The target was a BRO-N domain-containing protein from Sphingopyxis.

Target sequence: MDTAHPIILEYTGNPIRAVVIDGRPWFVLNDVCRAFSLYMKNGQPQVDQPARRIAEEDQKFLRVHGKVGPRAVRLSSVRGLYEAVHPRTRRGLVPANAPTPAAANRFRRWIEGEAVPALERAAA

Starting minibinder sequence: MTAKIELDYEELKILKNAVSSYTDDYAEKHVDTKGGQEIIQLLLRLSNKVLQEYFDMKAEYEAEKKRNQ

Predicted complex (target, then binder):
């Protein structure tokens, strides 16, 4: 399996790497969290927090080119990202740095209105 | 067959750090190797279990501290 060359998407000047696998978009989870200020602590995305909300079939690791060279990174499907930004936990408890409803709505609007259409155009 | 263990908050915190670190390290070394992705999927399943329990316990721990202030 070779290193993936991502399609570089953007939100407010923050790059978000995406890859298309079997016709479906997958996003670098760290990039999404950073761009939308999701699960941030001390300026760093706390990727474990959203990752626990994502079913194992909606996340995977791939080696992807990046700023500091190729690295194994955690990807999420669109479905996984929607679960990750949901304001409630599975047990009803809300983590201290969970996404606000406003942040979740900004993410949802971007994914539906910008990201998925751009990836569909790139795959055509 | 399943196993059960009892962990307090500090033990669970160490465990989630260990599983998260090992998963990231394993993925970096083995994401491209034969069988590597299969093991990574097992690690993601394990990680989901441990992280869910940790963050649920952390939320309860923090809520209890706040009530006792």
């Amino acid at each position: 399996m070779d290193t993936a060359h991502p399609i570089i998407l953007e939100y407010t000047g923050n790059p978000i790497r995406a890859v298309v696998i079997d016709g479906r978009p997958w996003f670098v989870l760290n990039d999404v969290c950073r761009a939308f200020s999701l699960y941030m602590k001390n300026g760093q995305p706390q990727v474990d927090q959203p990752a626990r909300r994502i079913a194992e079939e909606d996340q995977k690791f791939l080696r992807v080119h990046g700023k500091v060279g190729p690295r194994a990174v955690r990807l999420s499907s669109v479905r996984g990202l929607y679960e990750a930004v949901h304001p409630r936990t599975r047990r009803g408890l809300v983590p201290a740095n969970a996404p606000t409803p406003a942040a979740a709505n900004r993410f949802r609007r971007w994914i539906e209105g910008e990201a998925v259409p751009a990836l569909e155009r790139a795959a055509a | 067959m399943t196993a059960k263990i009892e962990l307090d908050y500090e033990e669970l915190k160490i465990l989630k750090n260990a599983v998260s670190s090992y998963t990231d390290d394993y993925a970096e070394k083995h994401v491209d190797t034969k069988g590597g992705q299969e093991i990574i999927q097992l690690l993601l399943r394990l990680s989901n279990k441990v992280l869910q329990e940790y963050f649920d316990m952390k939320a309860e721990y923090e809520a209890e501290k706040k009530r006792n202030q």

All structures and effects described here were computed from predictions of the binding interface, not measured.

## Variant 1: V31F

V31F was strongly disfavored by the calculation. Binder V31, in the loop between the helices, had nestled among target F61, L62, R63 and A72. With phenylalanine, the complex could not be modelled reliably, suggesting too little room for an aromatic ring.

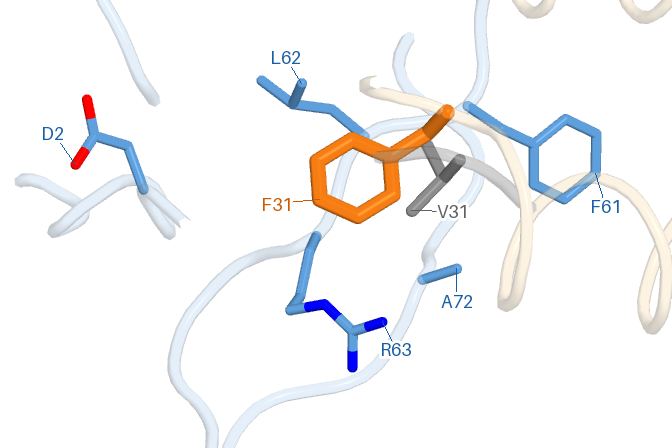
V31F with target F61, L62, R63 and A72, showing the old side chain in gray, the new in orange and target residues in blue. Here and below, any dashes link polar atoms that lie close in one sampled model; the text follows the consensus of the predictions, so the two can differ.

## Variant 2: E28D/Q37M

The predicted effect of E28D/Q37M was strongly negative. Binder E28 had formed a salt bridge with target R63 and hydrogen-bonded to the A72 backbone, while binder Q37 had hydrogen-bonded to the target F61 backbone. The variant had no dependable placement. Aspartate's shorter reach or methionine's lack of an amide could have been responsible.

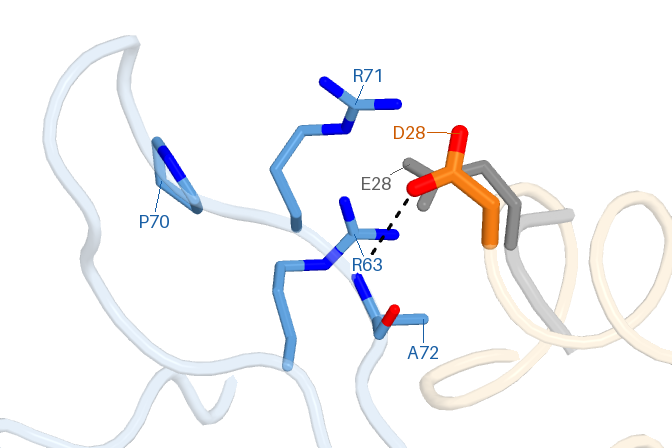
E28D with target R63, P70, R71 and A72.

## Variant 3: N48S/D56S

The calculation heavily disfavored N48S/D56S. In helix 2, N48 had hydrogen-bonded to target Q59 and the I54 backbone, and D56 had paired with target R91. Binder S48 only grazed target E56, S56 found no lasting partner, and the binder shifted. Both serines were probably too short, though their effects were not separated.

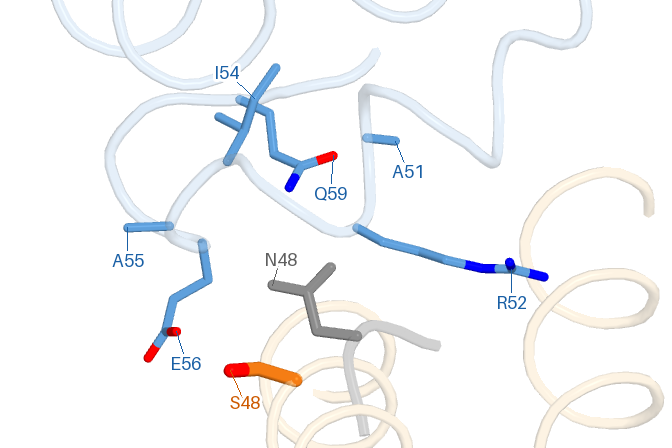
N48S with target R52, I54, E56 and Q59.

## Variant 4: D24N/Q41R

D24N/Q41R was favored by the calculation and became the parent sequence. Binder position 24 remained marginal to target F61 and R74. Position 41 exchanged a hydrogen bond to the target Q59 backbone for side-chain contact and a salt bridge with target E56. Binder N48 also gained contact with target R52, and binder D56 a hydrogen bond to the target R90 backbone. Both replacements made the binder more positive, which may have suited the acidic E56 region, but neither could be credited alone.

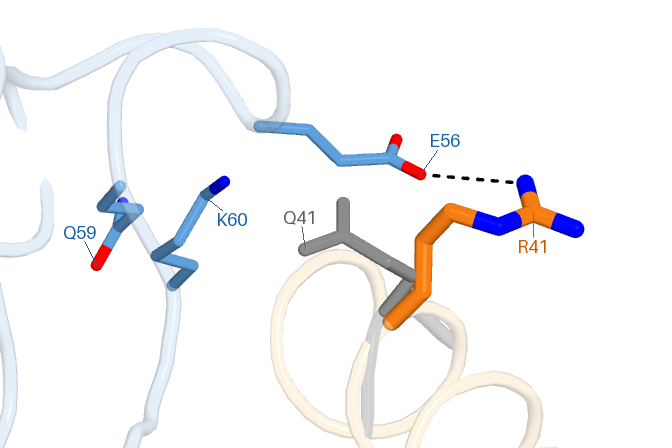
Q41R with target E56, Q59 and K60.

## Variant 5: D56G/A63F

For D56G/A63F, the predicted effect was negative. Glycine gave up binder D56's salt bridge and hydrogen bond with target R90, and binder position 63 had no sustained contact before or after. Binder R41 also lost its salt bridge. The missing carboxylate and glycine's poor helix propensity were plausible causes, although A63F may have contributed.

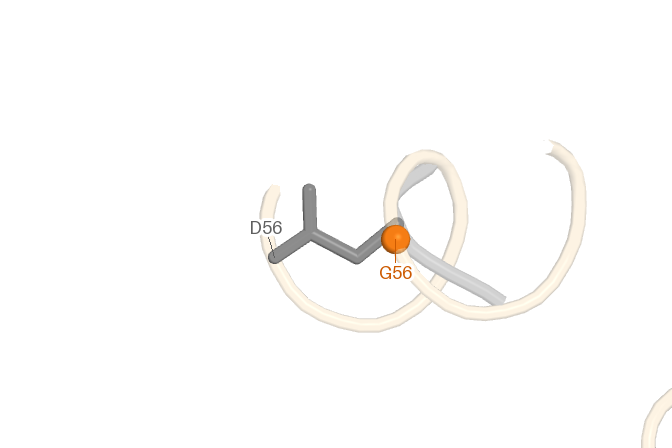
D56G, with the earlier binder overlaid on the new pose and no target residue near enough to draw.

## Variant 6: A27I/Q52Y

A27I/Q52Y had a large negative predicted effect. Binder A27 had rested against target F61, while binder Q52 had hydrogen-bonded to target R52 and touched R90. No trustworthy arrangement emerged for the variant. Either larger side chain might have crowded the interface.

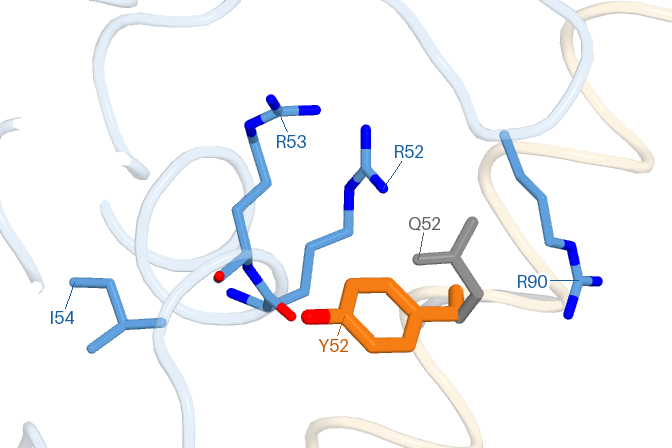
Q52Y, overlaid on the earlier design's pose, with target R52, R53, I54 and R90.

## Variant 7: N48R

The predicted effect of N48R was positive, and it joined D24N/Q41R in the parent sequence. Asparagine had touched target R52 and hydrogen-bonded to the I54 backbone. Arginine lay against both residues and hydrogen-bonded to both backbones. Binder Q52 left target R90 and moved its hydrogen bond to the R52 backbone. Arginine's reach and hydrogen-bond donors probably suited the exposed carbonyls at this target helix end.

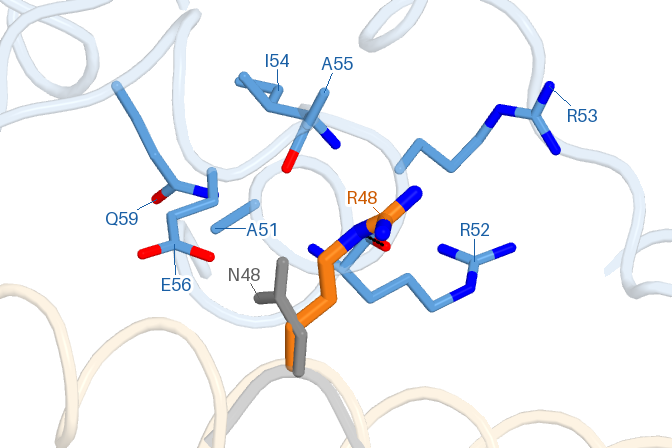
N48R with target R52, R53, I54 and E56.

## Variant 8: R45K

R45K left the prediction essentially unchanged and was not retained. Binder R45 had made side-chain contact and a salt bridge with target E56, which lysine scarcely reached. Binder Q52 also lost its hydrogen bond to the target R52 backbone. These interactions appeared dispensable in this setting.

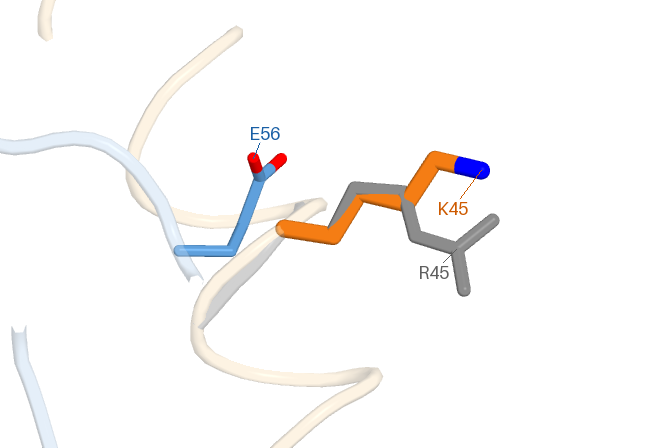
R45K with target E56.

## Variant 9: E28Y/Q52L

E28Y/Q52L was strongly disfavored by the calculation. Tyrosine only brushed target R63 and A72, losing binder E28's salt bridge, hydrogen bonds and contact with target R71. Leucine made only slight contact with target R52 and R90, without glutamine's hydrogen bond. New contact between binder R48 and target A55 did not compensate. The loss at position 28 seemed likelier to matter, since the Q52 bond had disappeared harmlessly with R45K, but this was not isolated.

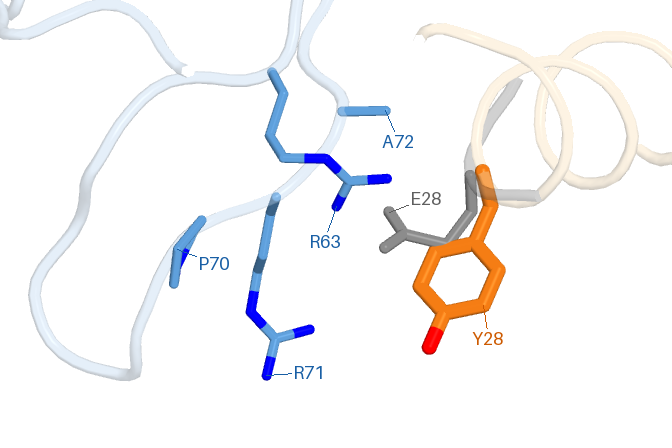
E28Y with target R63, P70, R71 and A72.

## Variant 10: F55M/E60D

The calculation disfavored F55M/E60D. Binder F55 had covered target Q49 and R52, whereas methionine reached only R52. Binder E60 had paired with target R91 and touched L93, but aspartate held neither. Binder R41's salt bridge also disappeared. A narrower hydrophobic surface, a shorter acid or both may have loosened this end of helix 2.

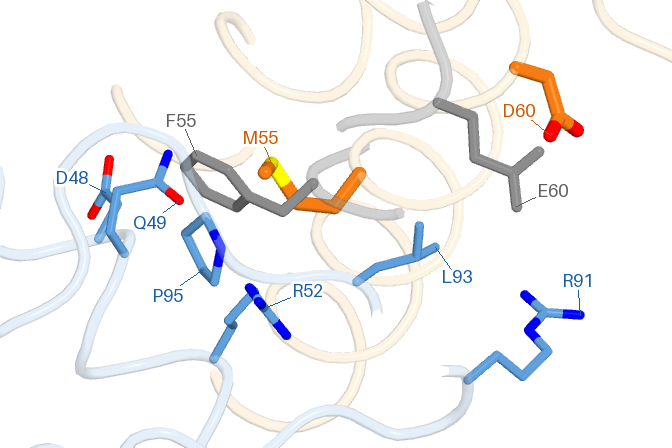
F55M/E60D with target Q49, R52, R91 and L93.

## Variant 11: V31F

Repeated in the updated parent sequence, V31F had a strongly negative predicted effect. Valine's fit among target F61, L62, R63 and A72 again gave way to an uncertain complex. The replacements retained elsewhere apparently did not help this site accommodate a ring.

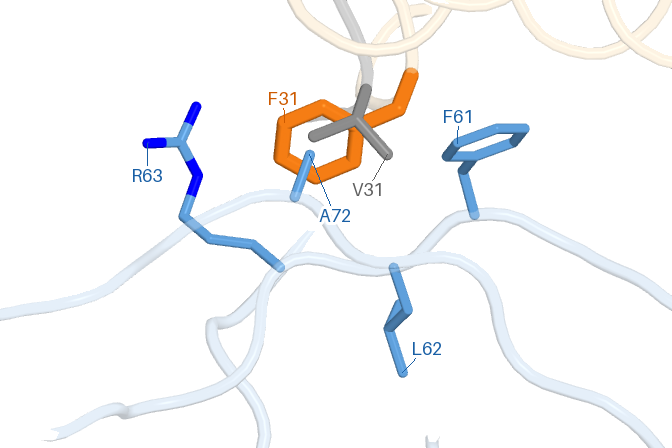
V31F with target F61, L62, R63 and A72.

## Variant 12: E28D/L44Y

E28D/L44Y was heavily disfavored by the calculation. Binder E28 had engaged target R63, R71 and A72, and binder L44 had sat against target Q59 and F61. The variant could not be placed with confidence. As with E28D/Q37M, the shortened acid was a possible cause, but so was tyrosine's bulk.

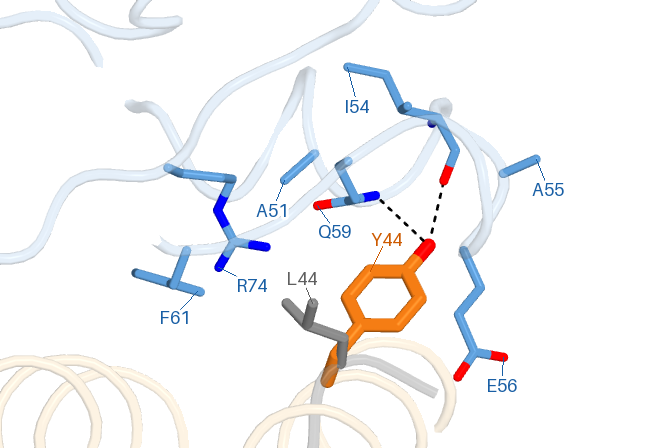
L44Y with target I54, Q59, F61 and R74.

## Variant 13: R41H

The predicted effect of R41H was neutral, so the parent sequence kept arginine. Histidine stayed against target E56 without the salt bridge, and binder Q52 lost its hydrogen bond to the target R52 backbone. Contact with E56 thus seemed sufficient, arguing against that salt bridge as the main source of the D24N/Q41R gain.

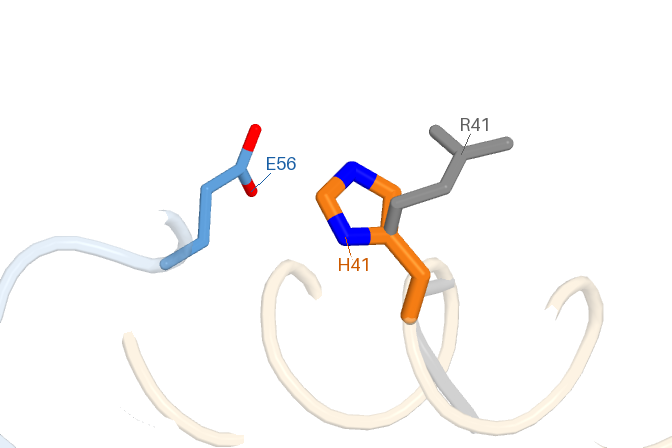
R41H with target E56.

## Variant 14: A27G

A27G produced a large negative predicted effect. Removing the methyl group abolished this position's contact with target F61, leaving glycine just within reach of target R63 and A72. Binder E28 lost target R71, while binder F55 gained target D48. Alanine probably both filled a small space and steadied helix 1.

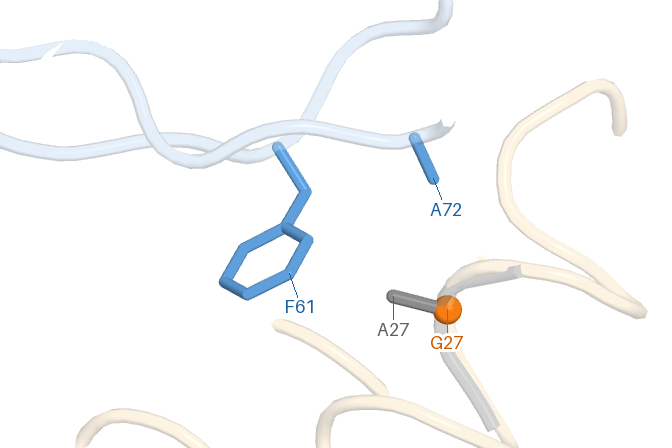
A27G with target F61 and A72.

## Variant 15: L44N

The calculation strongly disfavored L44N. Asparagine hydrogen-bonded to target R74 but gave up leucine's contacts with target Q59 and F61. Binder R41 and R48 also lost close contact with target E56 and I54, respectively. The new polar bond apparently could not substitute for hydrophobic packing.

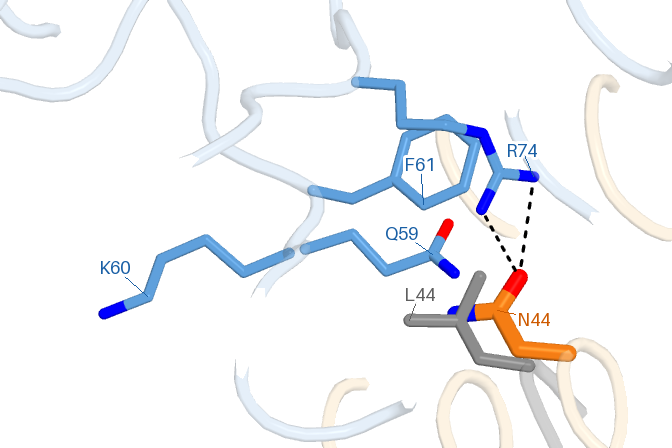
L44N with target Q59, K60, F61 and R74.

## Variant 16: L44E

For L44E, the predicted effect was strongly negative. Leucine's contacts with target Q59 and F61 gave way to an unreliable model, despite target R74 being nearby as a possible charge partner. Burying a carboxylate beside F61 was probably costly.

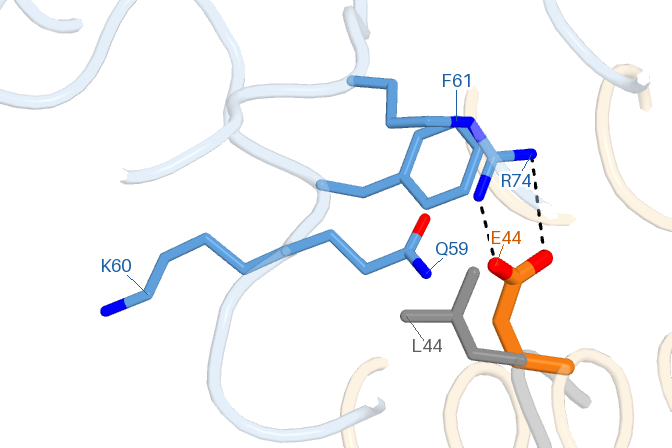
L44E with target Q59, K60, F61 and R74.

## Final design and target preferences

The best design was D24N/Q41R/N48R. It was strongly favored by the calculation over the starting design, and its interface was predicted with confidence.

Final sequence: MTAKIELDYEELKILKNAVSSYTNDYAEKHVDTKGGQEIIRLLLRLSRKVLQEYFDMKAEYEAEKKRNQ

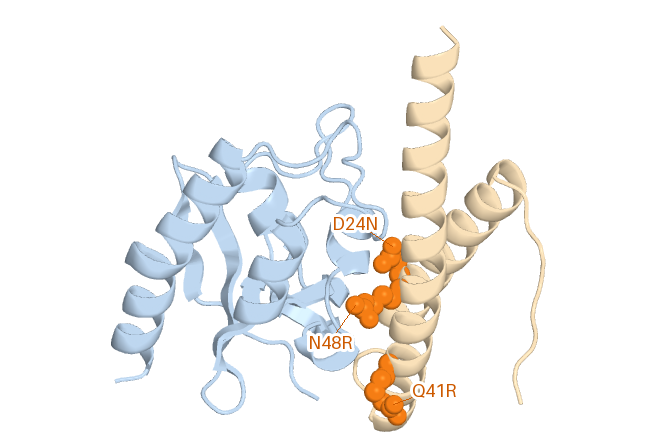
The final complex, with the target in pale blue, the binder in pale orange and the D24N/Q41R/N48R side chains as orange spheres.

The predictions favored closely fitted nonpolar side chains around target F61: alanine at binder position 27, valine at 31 and leucine at 44, alongside the untested T23 and I40. Glycine at 27, an aromatic ring at 31 and polar or acidic residues at 44 were the clearest choices to avoid.

Around this patch, they favored arginine at binder position 48, donating hydrogen bonds to the target R52 and I54 backbone. Positions 41 and 45, facing target E56, were more forgiving, accepting histidine and lysine, respectively.

Evidence from paired replacements was less certain. It favored keeping binder E28 against target R63, D56 against R90 and E60 against R91, without shortening or neutralizing these acids. It also favored binder Q37 hydrogen-bonding to the target F61 backbone, Q52 beside target R52, and the broad ring of F55 across target Q49 and R52.